# Mutating a nanobody against a Bacillaceae IDEAL domain-containing protein

The target is an IDEAL domain-containing protein from Bacillaceae.

Target sequence: MIGKGVRTEMKKTANSRKRPDGDKRMAVLRLELDYELATLYEAMMENDEEKKKECKRRLEKLRQELMRLQV

Starting nanobody, numbered sequentially along the chain: QVQLQESGGGLVQAGDSLRLSCAASGRTDSPDSYGWFRQAPGKEREFVAGIPWNGISTHYADFVKGRFTISRDNVKNTVYLQMNSLKPEDTAVYYCAAADNLIGMLLPEDMDYWGQGTQVTVSS

Predicted structure:
């Protein structure tokens, strides 16, 4: 997703004309985080240990990437 | 190294609301994630709600069904659980927890720090 920020909605403050690529990446990472956590929840409910391990690995990679963007 | 202190539990009637608070201290940087878990007598501790440090998403167990909301206040280093439409089956000790990972939001075995718990009792 591209960090084009506020589209067609209300511009209450001066629009953020300088949107770094980090905003686009953050939006994508949010969707990936939501997906992996939902998948982990389902694996937990199914007692699927292999799927849990894979989700844990992917969540750690997402954590590292989120840390790079937040600093 | 992180200390967590829950408050706000108590005895209420079915349909009531409660707001639980969890104050974090002992470290200047934030843990990566926080969660609320609960344990009824004779049952295992179970996930209720989770939130990462940046608040980008929130996650809930299926039984919550929109009744509870997790949130945080970075200024106060406090995590909240707003509990609405309480049912007798929500009776449990509620625990705040935090981890230096994102997995602990859902899995109690992956949490690093635990509070002492606060009792919530919902009478019919």
């Amino acid at each position: 997703m591209i960090g084009k920020g506020v589209r067609t909605e209300m511009k209450k403050t001066a629009n953020s004309r300088k949107r770094p690529d980090g905003d686009k990446r953050m939006a994508v990472l949010r969707l990936e985080l939501d997906y992996e956590l939902a998948t982990l929840y389902e694996a937990m409910m199914e007692n699927d240990e292999e799927k849990k391990k894979e989700c844990k690995r992917r969540l750690e990679k997402l954590r590292q990437e989120l840390m790079r963007l937040q600093v | 190294q992180v200390q967590l202190q829950e408050s706000g539990g108590g005895l209420v009637q079915a349909g009531d609301s409660l707001r639980l608070s969890c104050a974090a201290s002992g470290r200047t940087d934030s843990p990566d994630s926080y969660g609320w878990f609960r344990q009824a007598p004779g049952k295992e501790r179970e996930f209720v709600a989770g939130i990462p440090w940046n608040g980008i998403s929130t996650h809930y167990a299926d039984f919550v069904k929109g009744r509870f909301t997790i949130s945080r206040d970075n200024v106060k280093n406090t995590v909240y659980l707003q509990m609405n439409s309480l049912k007798p089956e929500d009776t449990a000790v509620y625990y705040c927890a935090a981890a230096d990972n994102l997995i602990g939001m859902l899995l109690p075995e992956d949490m690093d720090y635990w509070g002492q718990g606060t009792q919530v009792t919902v009478s019919s």

Every structure here is a computed model of the nanobody with its target, and every binding outcome is a prediction rather than a measurement.

## CDR2 and the middle of CDR3

Round 1. Carrying N54S, the nanobody is predicted to be a far weaker binder than the starting sequence, which remains the working design. N54, in CDR2, only grazes target L66, yet with serine there the nanobody cannot be placed reliably on the target. So light a contact does not explain so large a loss.

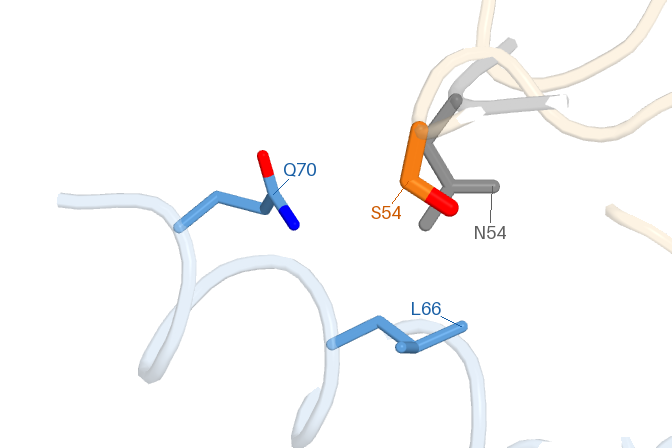
N54S near target L66 and Q70, with the old side chain in gray, the new one in orange and target residues in blue. Dashes in these pictures mark polar contacts in a single prediction; a bond that most other predictions lack is treated as absent in the text.

Round 2. The binder bearing M105Y falls far short of the working design in predicted binding. M105, in CDR3, rests against target L37, while the tyrosine variant has no dependable binding geometry. A flexible methionine may fit beside that leucine in a way a rigid ring cannot. M105 stays.

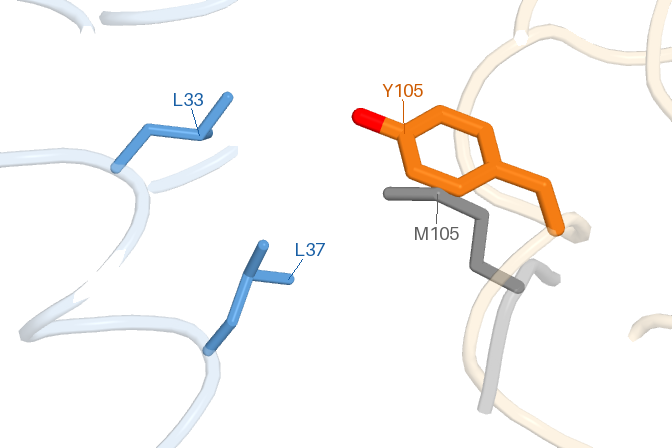
M105Y with target L33 and L37.

Round 3. If W53S is introduced, the target is expected to find the nanobody an essentially unchanged partner. The CDR2 tryptophan lies across target L66, M67 and Q70. Serine makes no lasting contact, although binder I56 now reaches target L33. The large ring may contribute less than its footprint suggests, or the new contact may compensate. The mutation is not kept.

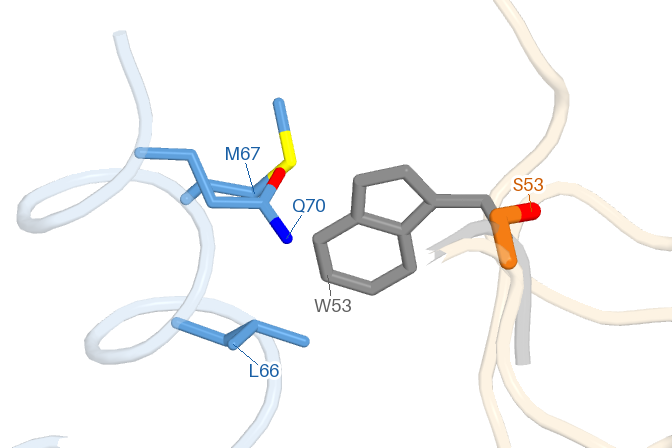
W53S with target L66, M67 and Q70.

Round 4. S57R against the working design: predicted binding is far worse. S57, in CDR2, hydrogen-bonds to target D34, and the arginine variant yields no trustworthy complex. Arginine could in principle pair with that aspartate, but its long, positive side chain may be poorly accommodated near target R30. S57 stays.

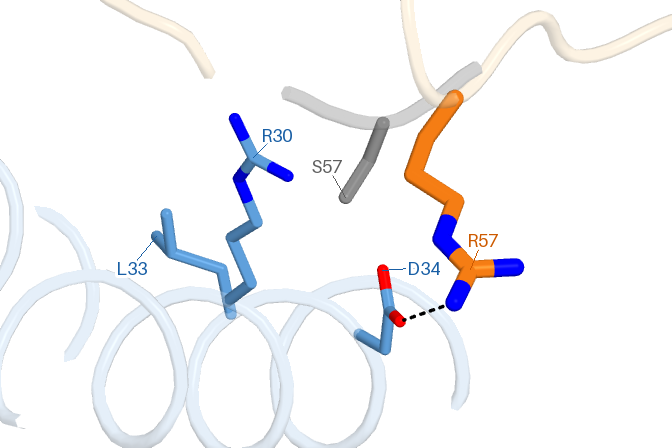
S57R with target R30, L33 and D34.

Round 5. Once N54V is in the sequence, predicted affinity is lower, and the mutation is dropped. Valine might seem a good neighbor for target L66, which N54 brushes, but the model settles on no convincing placement. Since serine also loses here, asparagine may be supporting the shape of the CDR2 loop.

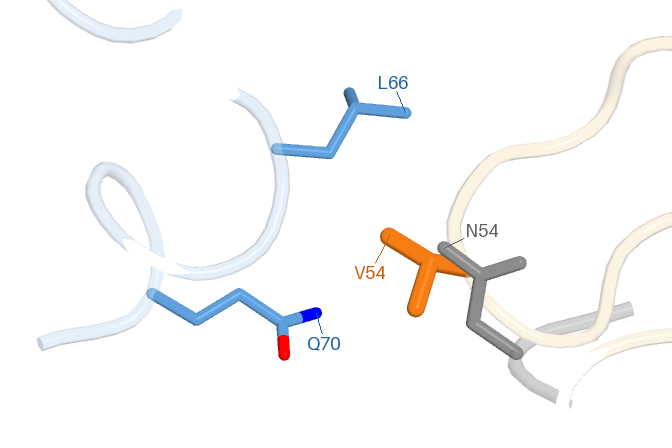
N54V with target L66 and Q70.

Round 6. With W53Y, the nanobody ranks below the working design in predicted binding, so W53 stays. Tryptophan covers target L66, M67 and Q70, whereas the tyrosine variant's position is too uncertain to assign contacts. Serine is tolerated here, so a smaller side chain alone cannot account for the result.

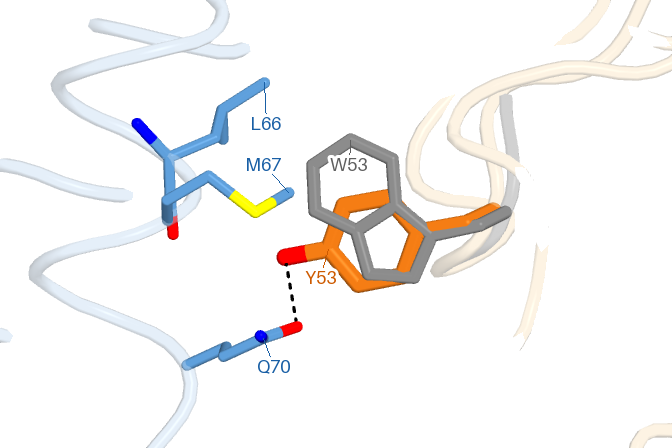
W53Y with target L66, M67 and Q70.

## CDR3 and the target surface from L40 to R63

Round 7. Carrying L107D, the nanobody is predicted to be a stronger binder than the working design. L107 touches target L40 and M44. Aspartate gives up L40, keeps M44 and forms a salt bridge with target K56, suggesting that this spot beside the hydrophobic patch suits a negative charge.

CDR2 adjusts as well. Binder S57 gains target L33, binder H59 trades target L37 for A38 and Y41, and binder I56 loses both its contact with target M26 and its backbone hydrogen bond to target R30. L107D enters the working design.

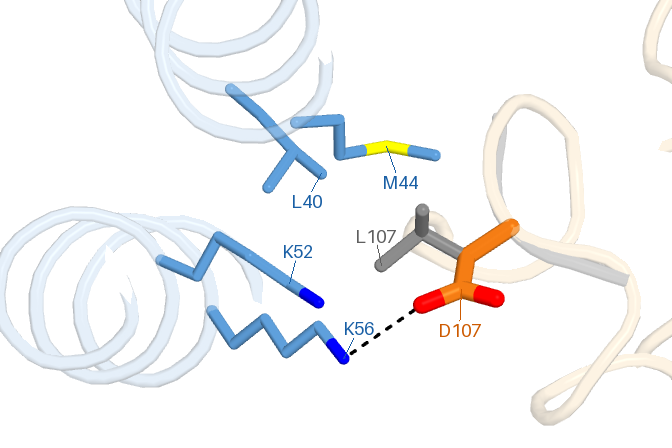
L107D with target L40, M44, K52 and K56.

Round 8. The binder bearing I103T is predicted to outperform the working design. Threonine preserves isoleucine's contacts with target K56 and L59 and adds target L40. Binder D107 also gains a salt bridge to target K52 and settles against target K56. Threonine is branched like isoleucine but smaller and more polar, which may let the loop seat more closely beside the lysines. I103T is carried forward with L107D.

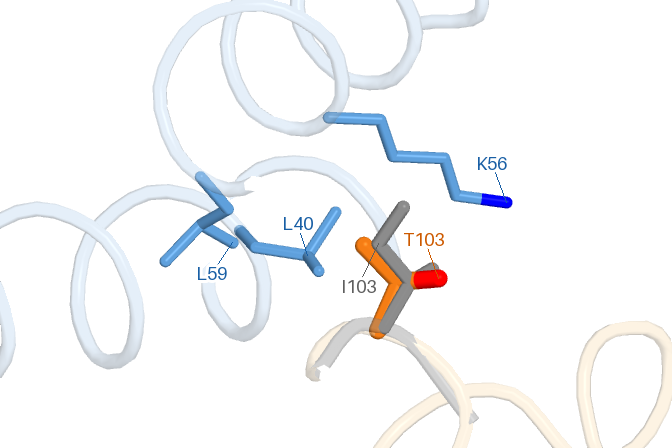
I103T with target L40, K56 and L59.

Round 9. If L102G is added, the target is expected to find the nanobody a looser partner. L102 lies along target R63, and glycine replaces that contact with a backbone hydrogen bond to target E60. Target Y41 loses binder L106 and gains binder A61, while binder D110 rests against target K56. The gains apparently do not repay the lost leucine packing, and glycine may also slacken the loop. L102 stays.

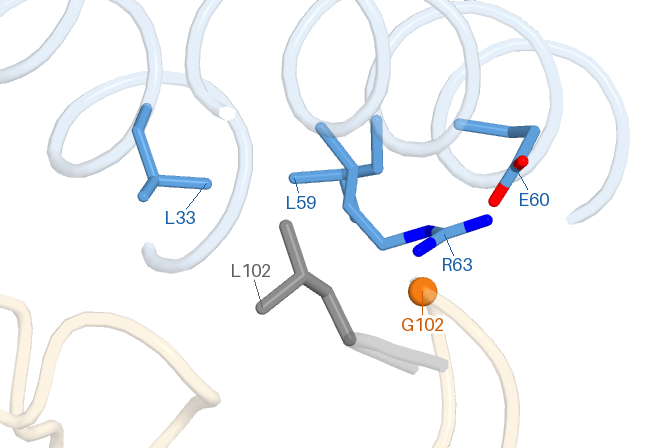
L102G with target L33, L59, E60 and R63.

## CDR2 position 53 and CDR1

Round 10. W53Y against the working design, now containing T103 and D107: predicted binding is about the same, and the mutation is not kept. In this background W53 touches only target L66, while tyrosine reaches L66 and M67. The same mutation is unfavorable in round 6, so its effect seems to depend on the rest of the binder.

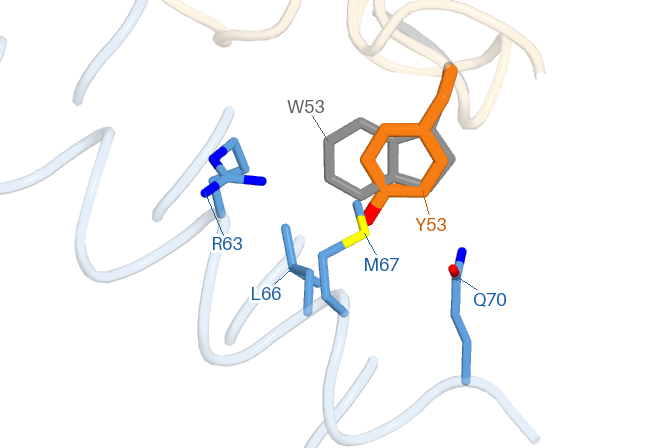
W53Y with target R63, L66, M67 and Q70.

Round 11. Once D29F is in the sequence, computed affinity is essentially unchanged. Neither aspartate nor phenylalanine at this CDR1 position holds a persistent contact with the target, so the added ring appears to have nothing to bury itself against. Binder I56 picks up target L33 and L66 without evident benefit. D29 stays.

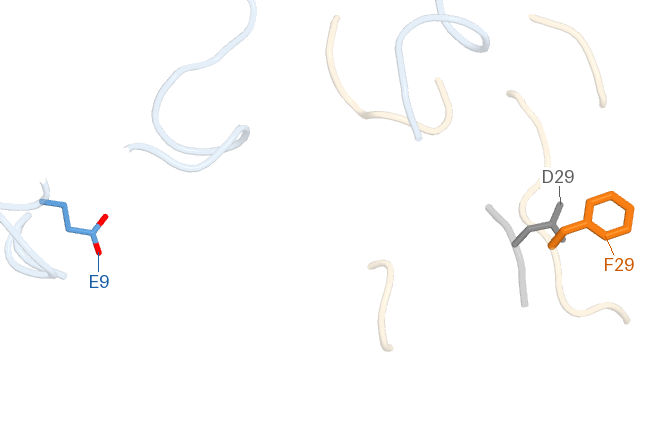
D29F with target E9.

## Residues facing the target helix from R30 to Y41

Round 12. With M105F, the nanobody ranks far below the working design in predicted binding. Methionine and phenylalanine both meet target L37, so the contacts alone do not explain the drop. Taken with the tyrosine result, it points to the bulk or rigidity of a ring as the likely trouble, with or without a hydroxyl. M105 is retained.

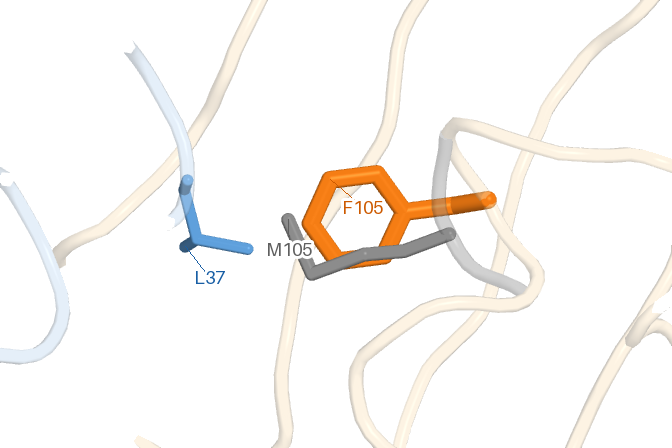
M105F with target L37.

Round 13. Carrying S57I, the nanobody is predicted to bind much like the working design. Serine touches target L33 and hydrogen-bonds to D34, while isoleucine loses the bond and leans on target R30, L33 and D34. The nanobody shifts: its I56, H59 and A61 gain target M26, L37 and Y41 respectively, while its H59 leaves target Y41 and its T103 leaves target L40. New packing seems to offset the losses, and S57 stays.

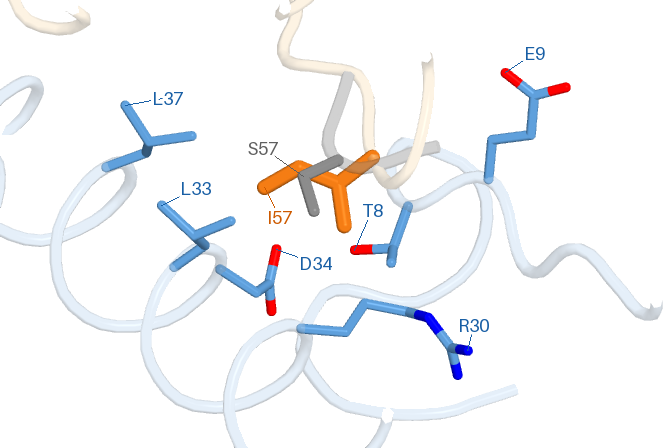
S57I with target R30, L33, D34 and L37, the old binder overlaid on the new pose.

Round 14. The binder bearing I56A performs like the working design in the predictions. Alanine still meets target R30, as isoleucine does, suggesting that most of this CDR2 side chain is dispensable. The mutation is not adopted.

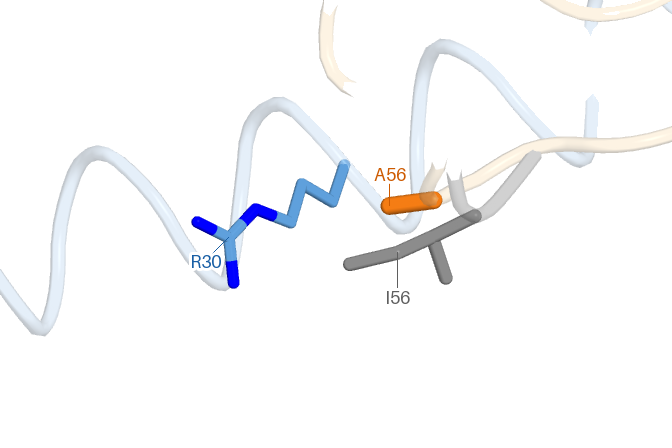
I56A with target R30.

Round 15. If I56V is introduced, the target is expected to hold the nanobody about as tightly as before. Valine also preserves the contact with target R30. Across alanine, valine and isoleucine, size appears to matter little here, and I56 stays.

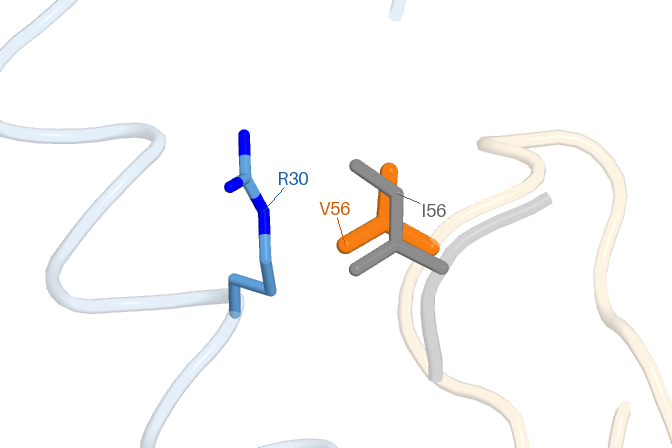
I56V with target R30.

Round 16. H59I against the working design: predicted binding is roughly equivalent. The CDR2 histidine sits against target A38 and Y41, whereas isoleucine contacts target L37 instead. One patch of packing on this helix seems to substitute for another, and H59 is retained.

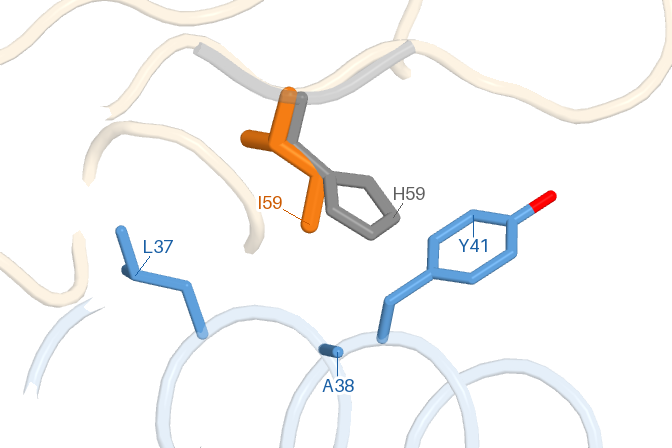
H59I with target L37, A38 and Y41.

## CDR3 positions 106 and 107

Round 17. Once D107W is in the sequence, predicted affinity is far lower. Tryptophan lies against target M44, K52 and K56, but cannot form aspartate's salt bridges to those lysines. Elsewhere, binder H59 gains target L37. Aspartate beats both leucine and tryptophan, which suggests that charge pairing is worth more here than hydrophobic surface. D107 stays.

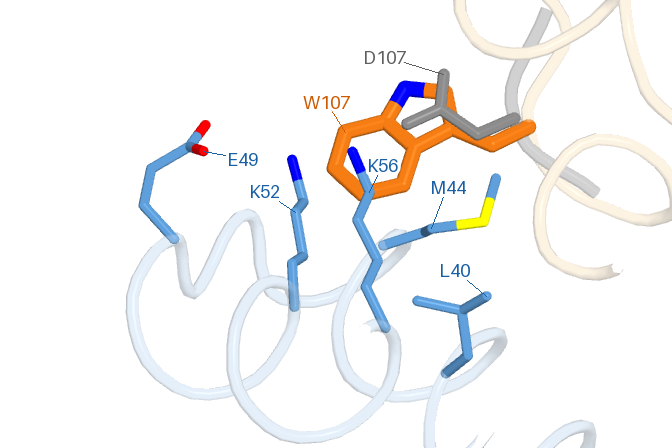
D107W with target L40, M44, E49, K52 and K56.

Round 18. With L106Y, the nanobody ranks far below the working design in modelled binding. Tyrosine retains leucine's contacts with target L37, L40 and Y41, and even adds a hydrogen bond to the L37 backbone. However, binder S57 loses target L33, and binder H59 moves from target A38 and Y41 to L37. The larger ring may crowd this hydrophobic patch and disturb the fit of CDR2. L106 stays.

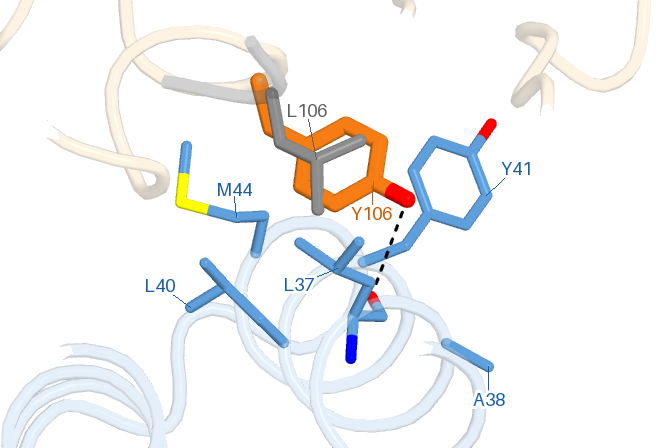
L106Y with target L37, A38, L40, Y41 and M44.

## The whole interface

The best design is the starting nanobody with L107D and I103T. It is predicted to bind far better than the start, and confidence in its modelled interface is moderate.

Final sequence: QVQLQESGGGLVQAGDSLRLSCAASGRTDSPDSYGWFRQAPGKEREFVAGIPWNGISTHYADFVKGRFTISRDNVKNTVYLQMNSLKPEDTAVYYCAAADNLTGMLDPEDMDYWGQGTQVTVSS

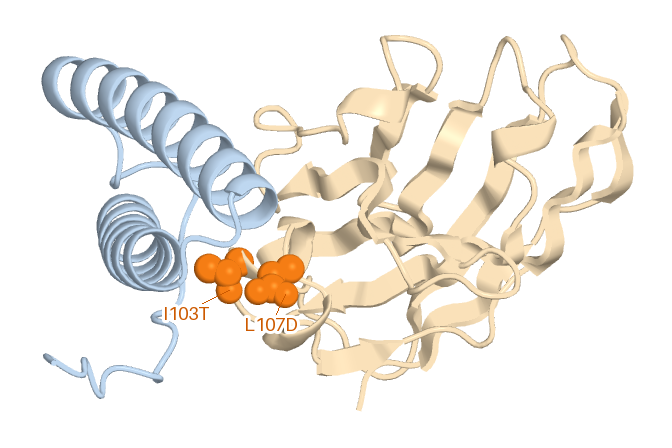
The final complex, with the target in pale blue, the binder in pale orange and the mutated side chains T103 and D107 as orange spheres.

The predictions favor a binder whose CDR3 lays aliphatic side chains on the target's helices and pairs with the positive charges alongside. Binder M105 and L106 cover the target patch of L37, L40 and Y41, and binder L102 lies along target R63. Threonine is preferred to isoleucine at binder position 103, and aspartate is favored at 107, facing target K52 and K56. Binder D110 and D32 form further salt bridges to target K56 and R63, and framework residues F47 and D62 meet target Y41, although no mutation tests their importance.

In CDR2, the predictions favor keeping N54 despite its slight contact. There is more latitude nearby: alanine or valine serves at position 56, and isoleucine at 57 or 59, all without gain. Position 53 accepts serine in the starting design, but tyrosine only after the CDR3 changes.

The changes to avoid in the binder, on these predictions, are aromatic rings at 105, 106 or 107, glycine at 102, arginine at 57, and serine or valine at 54. At this site, a close fit and complementary charge appear to count for more than added bulk.